The target is the reverse transcriptase zinc-binding domain-containing protein of Brachypodium distachyon.

Target sequence: MAWLHDEGLSEDATCPLCNQELETIDHLLQCPFSRSLWFDALSIFGWGFWTPSPLATLKCWWTDFLSIRGPARKKASSVVLLILREIWLERNCLIFRNIDRPRHIILDGIRLEVARWKEVGLLRD

Starting nanobody, numbered sequentially along the chain: QVQLQESGGGLVQPGGSLRLSCAASGSTDGILLMGWYRQPPGKQREWVATIYIDGVINYADSVKGRFAISRDNAKNTVYLQMNDLKPEDTAVYYCNALDLEGESWGQGTQVTVSS

Every structure and binding outcome described here is a computational prediction, and none has been measured.

The first variant, L98F in CDR3, is expected to reduce affinity sharply. In the starting design, our baseline for now, the binder's Leu98 rests against Ile25 and Trp88 of the target. With phenylalanine there, the complex can no longer be modelled reliably. Both side chains are hydrophobic, so the likely problem is shape: a broad, rigid ring may not fit where a branched chain does.

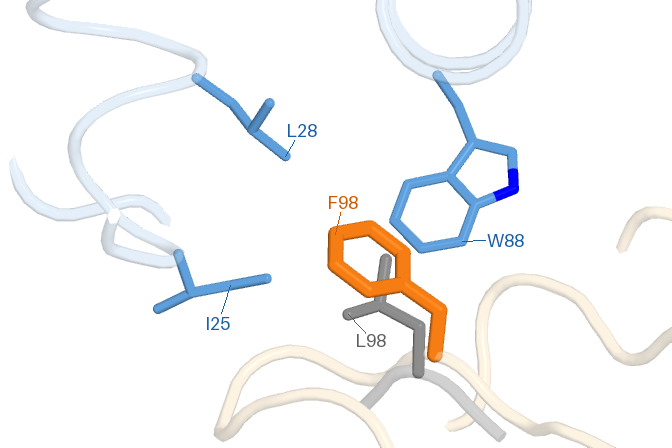
L98F beside Ile25, Leu28 and Trp88, with the old side chain in gray, the new one in orange and target residues in blue. Only one of the repeated predictions is pictured each time, with dashes for its possible hydrogen bonds; some don't hold up in repeat predictions, and the text doesn't count them.

L32F+V56W+E101V also brings a large expected drop in affinity. In CDR1, Phe32 keeps leucine's contact with the target's Trp62 and adds Leu58, while Trp56 in CDR2 lies against target Arg85 as valine did. In CDR3, Val101 gives up a salt bridge to target Lys59 and only grazes Ile25. The framework's Trp105 also leaves target Phe96. The lost charge pair may matter, but with three swaps at once the blame cannot be assigned.

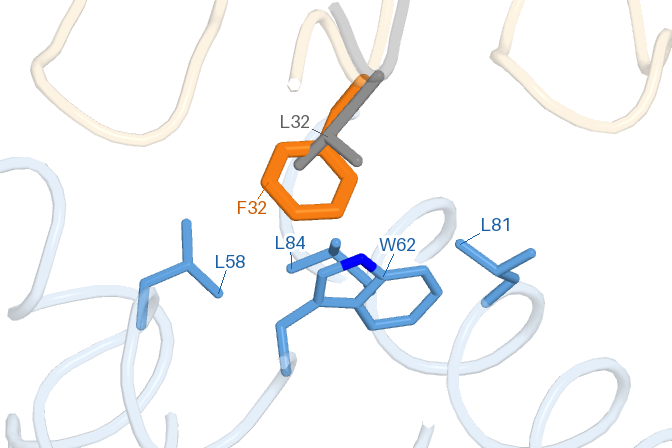
L32F with target residues Leu58, Trp62, Leu81 and Leu84.

D54W, in CDR2, is predicted to reduce affinity severely. The binder's Asp54 touches the target's Leu81 and forms a salt bridge with Arg85, whereas the tryptophan variant has no dependable binding pose. The swap removes a charge and adds a great deal of bulk, and either could be responsible.

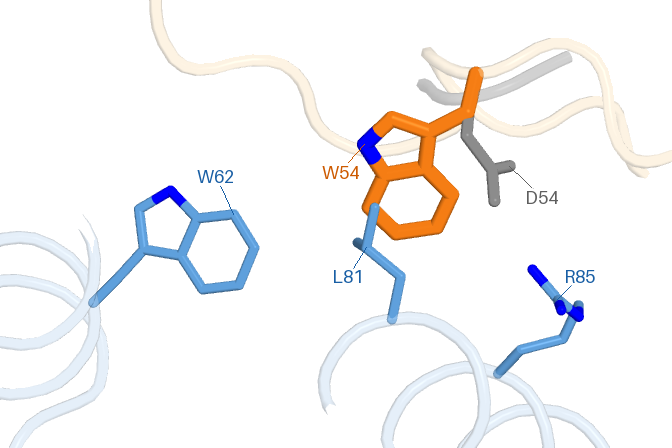
D54W laid onto the baseline pose, near target Trp62, Leu81 and Arg85.

With L33S+V56I+L98Y, expected affinity again falls steeply, and the prediction settles on no clear arrangement. In the baseline, Leu33 and Leu98 both lean on the target's Trp88, and Val56 meets Arg85. Serine strips hydrophobic surface from one of those leucine sites and tyrosine puts a ring at the other. The latter echoes L98F, although its effect is not isolated here.

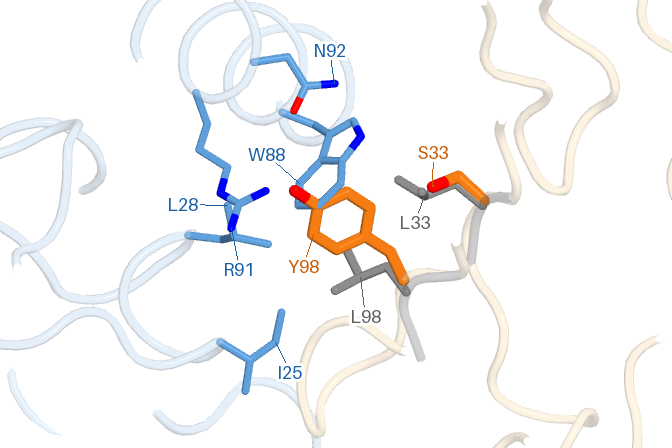
L98Y and L33S overlaid on the baseline pose, with target Ile25, Leu28, Trp88, Arg91 and Asn92.

Y52V+N58Q+L100V is expected to enhance affinity, and it becomes the baseline. The nanobody shifts on the target. In CDR2, Val52 contacts target Leu81 where tyrosine met Arg85, and Gln58 hydrogen-bonds to Arg85 where asparagine touched Leu89. In CDR3, Val100 keeps leucine's partners, target Leu58, Lys59 and Trp62.

Elsewhere, the binder's Leu32 gains target Leu58, Leu33 gains Arg85, and framework Gln44 reaches Phe96. Binder Val56 leaves Arg85 and Asp54 loses its salt bridge to it, so that charge pair is evidently dispensable in this pose. Smaller side chains at 52 and 100 may let the nanobody seat itself better, but the credit belongs to the three swaps together.

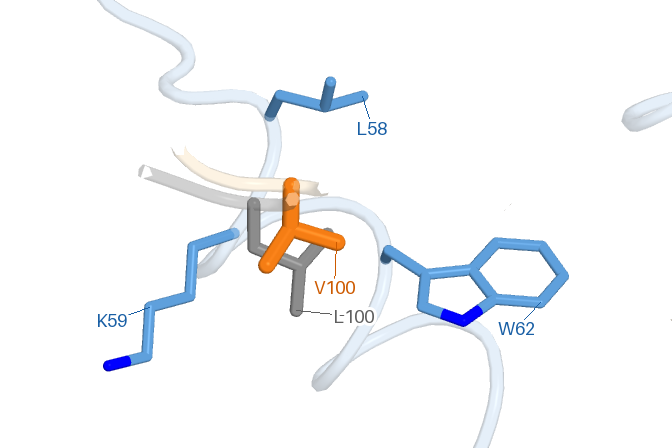
L100V among target residues Leu58, Lys59 and Trp62.

A large reduction in affinity is expected from L33R. The binder's Leu33 now lies against the target's Arg85 and Trp88, and replacing it leaves no trustworthy model of the complex. A long, positively charged side chain beside another arginine plausibly causes both repulsion and crowding.

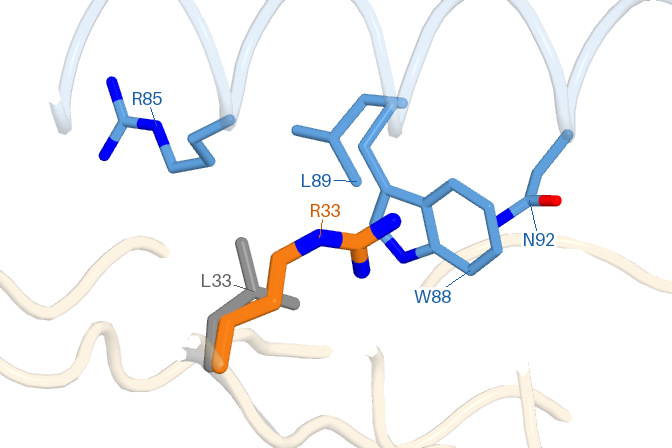
L33R placed on the baseline pose, beside target Arg85, Trp88, Leu89 and Asn92.

T50H, in CDR2, is expected to enhance affinity and is carried forward. Threonine touched the target's Arg85, whereas histidine reaches Leu89. Binder Val52 now picks up Arg85, and Leu32 adds target Leu84. Since the swap comes alone, the gain is its own, perhaps because the imidazole ring fills space along this helix that threonine left open.

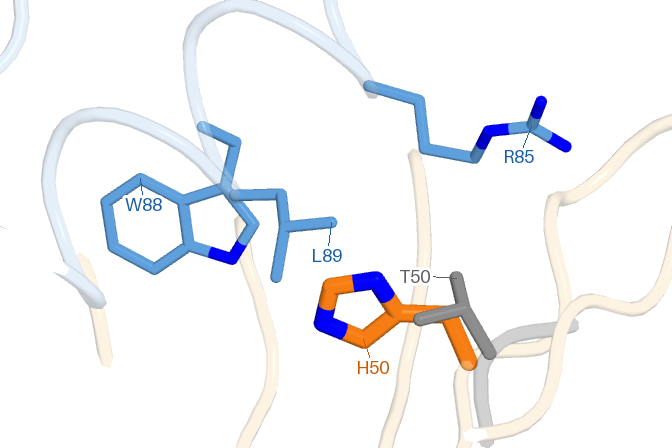
T50H with target Arg85, Trp88 and Leu89.

V52I leaves expected affinity essentially unchanged, so the baseline keeps valine. Isoleucine meets the same target residues, Leu81 and Arg85. Binder Leu32 gains Leu81 and framework Trp47 gains Arg85, while framework Glu46 loses a salt bridge to target Arg97. These changes may cancel, and the site seems to accept either small branched side chain.

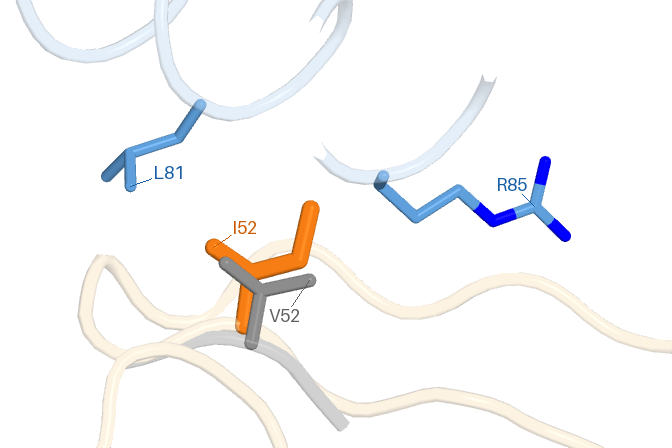
V52I next to target Leu81 and Arg85.

For L98I, the expectation is reduced affinity. In this baseline, the binder's Leu98 nestles among the target's Ile25, Leu28, Leu84 and Trp88, but isoleucine retains only Ile25 and Trp88. Binder Glu46, Val52 and Glu101 also lose close contact with target Arg97, Arg85 and Lys59, respectively. Isoleucine has the same atoms as leucine but branches nearer the backbone, so it probably reaches less well into the pocket. Together with L98F, this suggests a site that is selective for shape.

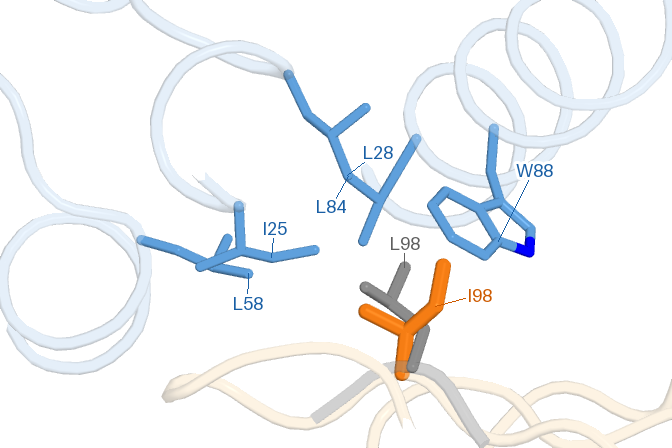
L98I amid target Ile25, Leu28, Leu58, Leu84 and Trp88.

V56H is expected to enhance affinity and joins the baseline. Valine has by now come to lie against the target's Trp117, and histidine keeps that partner. Binder Trp47 gains target Arg85 and Asp54 gains Ser78, while Leu32 lets go of Leu84 and Glu46 loses its salt bridge to Arg97. A flat ring may suit the tryptophan surface better than valine does, though the mixed changes around it leave the cause uncertain.

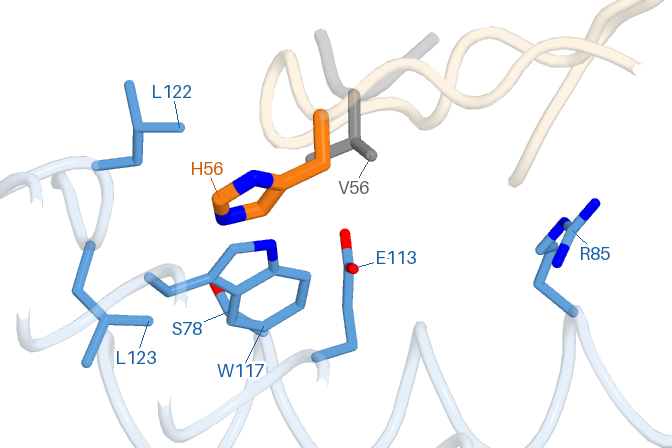
V56H with target Ser78, Arg85, Glu113, Trp117 and Leu122.

V100G is expected to reduce affinity drastically. The binder's Val100 covers target Leu58, Lys59 and Trp62, and without its side chain the nanobody cannot be placed with any certainty. Glycine removes hydrophobic surface and makes a loop more flexible. Leucine and valine both made these contacts, so some nonpolar bulk appears necessary here.

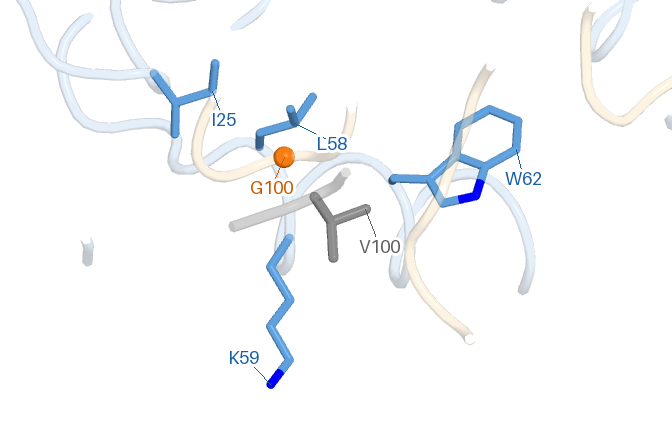
V100G superimposed on the baseline pose, with target Ile25, Leu58, Lys59 and Trp62.

L32F+E101D+G102D lowers the expected affinity. Phe32 keeps leucine's contacts with target Leu58, Trp62 and Leu81 and adds Leu84. Asp101, shorter than glutamate, loses the salt bridge and merely brushes target Lys59 and Ile25. Asp102 stays at the fringe of Ile25, as glycine did, and binder Asn96 loses close contact with target Trp88. Keeping a negative charge at 101 is thus not enough to keep the salt bridge here, though that loss need not explain the whole result.

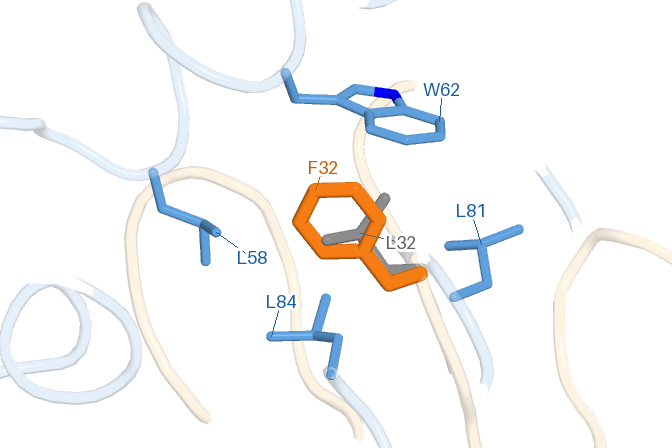
L32F against target Leu58, Trp62, Leu81 and Leu84.

Affinity is expected to drop heavily with D54Y. The binder's Asp54 now hydrogen-bonds to target Ser78 and touches Leu81, while the tyrosine variant yields no reliable complex. Large aromatics have fared badly here both with and without an Arg85 salt bridge to lose, which points to limited room or a need for a small polar group.

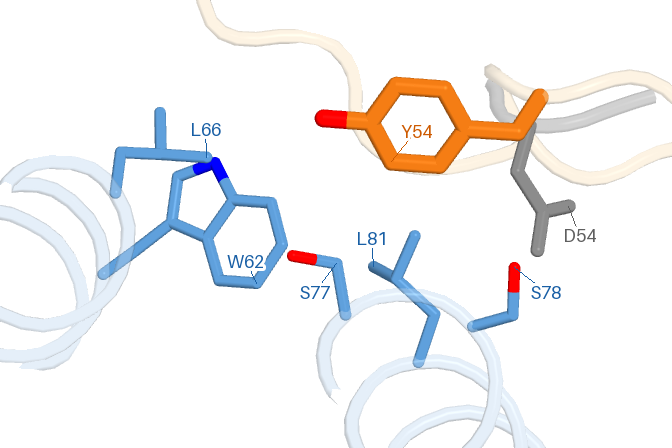
D54Y laid over the baseline pose, near target Trp62, Leu66, Ser77, Ser78 and Leu81.

D54E+L98P+D99N is likewise expected to reduce affinity greatly, and its binding pose is unresolved. Glutamate lengthens the side chain that bonds to target Ser78, and asparagine neutralizes binder Asp99, which only skims target Ile25 and Leu58. Proline takes Leu98 out of its hydrophobic pocket and constrains the CDR3 backbone. Given the earlier swaps at 98, it is the leading suspect, but this variant cannot clear the other two.

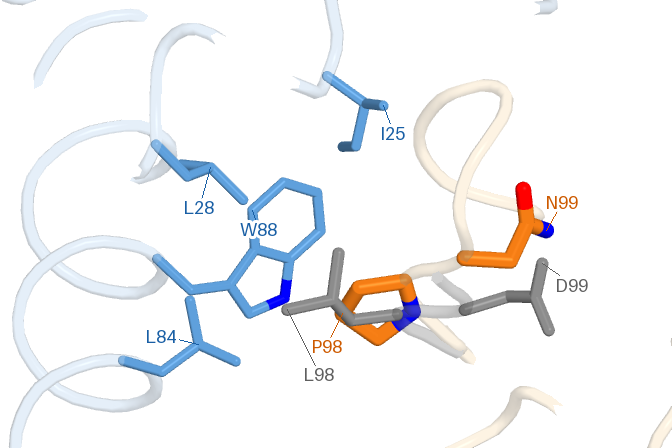
L98P and D99N set on the baseline pose, with target Ile25, Leu28, Leu84 and Trp88.

The combination L32Y+V100E+G102D gives a steep expected loss of affinity, again without a credible pose. Binder Leu32 and Val100 both contact the target's Leu58 and Trp62, while Gly102 is peripheral. A tyrosine hydroxyl and a glutamate charge could be costly to bury on that hydrophobic patch, even with target Lys59 nearby.

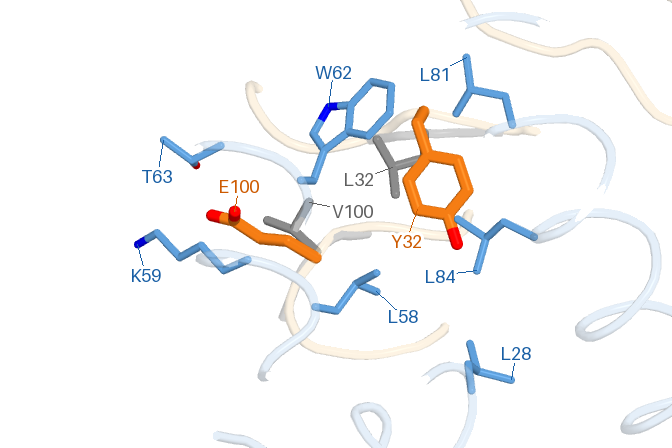
L32Y and V100E mapped onto the baseline pose, with target Leu58, Lys59, Trp62, Leu81 and Leu84.

On its own, L32F is expected to reduce affinity sharply. Leucine fits against target Leu58, Trp62 and Leu81, but this variant cannot be positioned convincingly. Phenylalanine did make contacts in both earlier combinations, so the ring is not simply excluded, yet no variant carrying it improves on its baseline. The contacts do not explain why it does less harm alongside E101D+G102D.

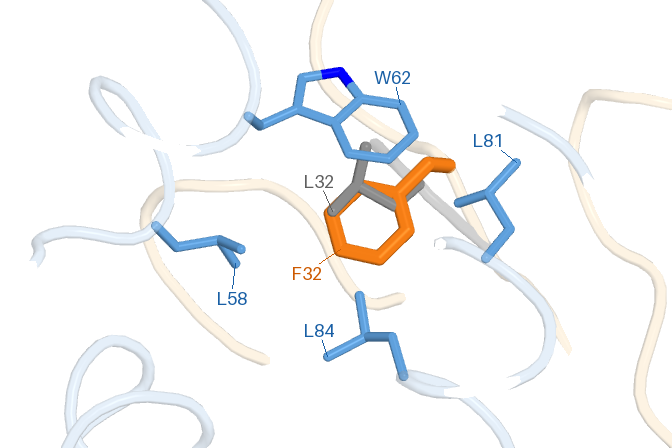
L32F and the neighbouring target residues Leu58, Trp62, Leu81 and Leu84.

L33V+H50W+H56M is expected to reduce affinity. Val33 keeps target Arg85 and Trp88, and Met56 adds Leu122 to Trp117. Trp50 adds target Trp88 to Arg85 and Leu89, but lacks the hydrogen bond that His50 makes to Arg85 in the current baseline. Binder Trp47 and Gln58 also lose close contact with Arg85, and Asn96 loses its hydrogen bond to Trp88. In return, binder Glu103 bonds to Trp88 and touches target Trp3, and Glu46 regains its Arg97 salt bridge. The disturbance around Arg85 may outweigh these gains, though no single swap can be blamed.

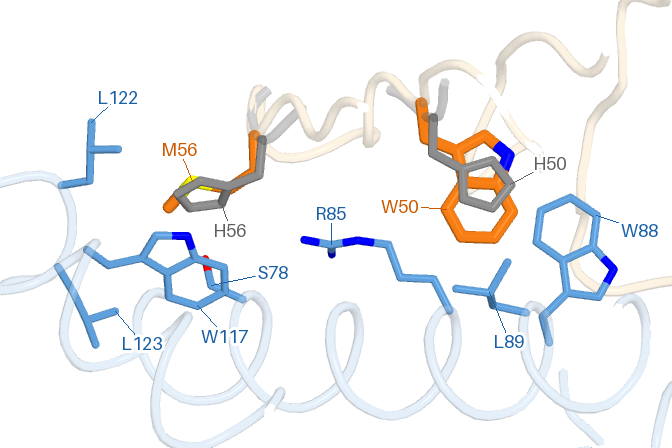
H50W and H56M with target Arg85, Trp88, Leu89, Trp117 and Leu122.

The best design overall therefore carries T50H+Y52V+V56H+N58Q+L100V. It is expected to bind far more strongly than the starting nanobody, and its interface is predicted with confidence.

Final sequence: QVQLQESGGGLVQPGGSLRLSCAASGSTDGILLMGWYRQPPGKQREWVAHIVIDGHIQYADSVKGRFAISRDNAKNTVYLQMNDLKPEDTAVYYCNALDVEGESWGQGTQVTVSS

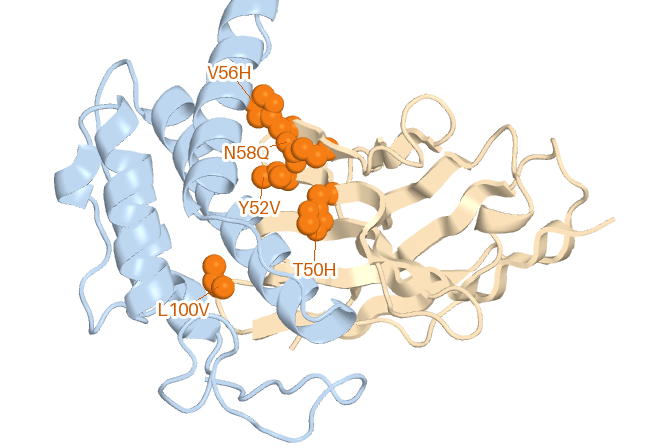
The whole final complex, with the target in pale blue, the binder in pale orange and side chains that differ from the start as orange spheres.

For this target, the predictions favor well-fitted aliphatic side chains on a largely helical, hydrophobic surface. Binder position 98 prefers leucine, which reaches target Ile25, Leu28, Leu84 and Trp88. Leu32 and a valine or leucine at 100 cover the patch around target Leu58 and Trp62, while Leu33 lies against Arg85 and Trp88.

In CDR2, the predictions favor modest size and well-placed polar groups: valine or isoleucine at 52 against target Leu81, His50 and Gln58 hydrogen-bonding to Arg85, Asp54 bonding to Ser78, and His56 against Trp117. The favored design also keeps salt bridges from binder Glu101 and Glu103 to target Lys59 and Arg91, and a hydrogen bond from Asn96 to Trp88. Its framework contributes too, with Tyr37 on target Asn92, Trp47 on Arg85 and Leu89, and Gln44, Arg45 and Trp105 around Phe96, although those positions were never varied.

The predictions disfavor large aromatic rings at binder positions 32, 54 and 98, isoleucine at 98, arginine at 33 and glycine at 100. Replacing Glu101 or putting a charge at 100 also looks risky, though the evidence comes only from combined swaps. Added bulk often lowers predicted affinity here, so match each side chain's shape to its site and preserve the polar contacts around it.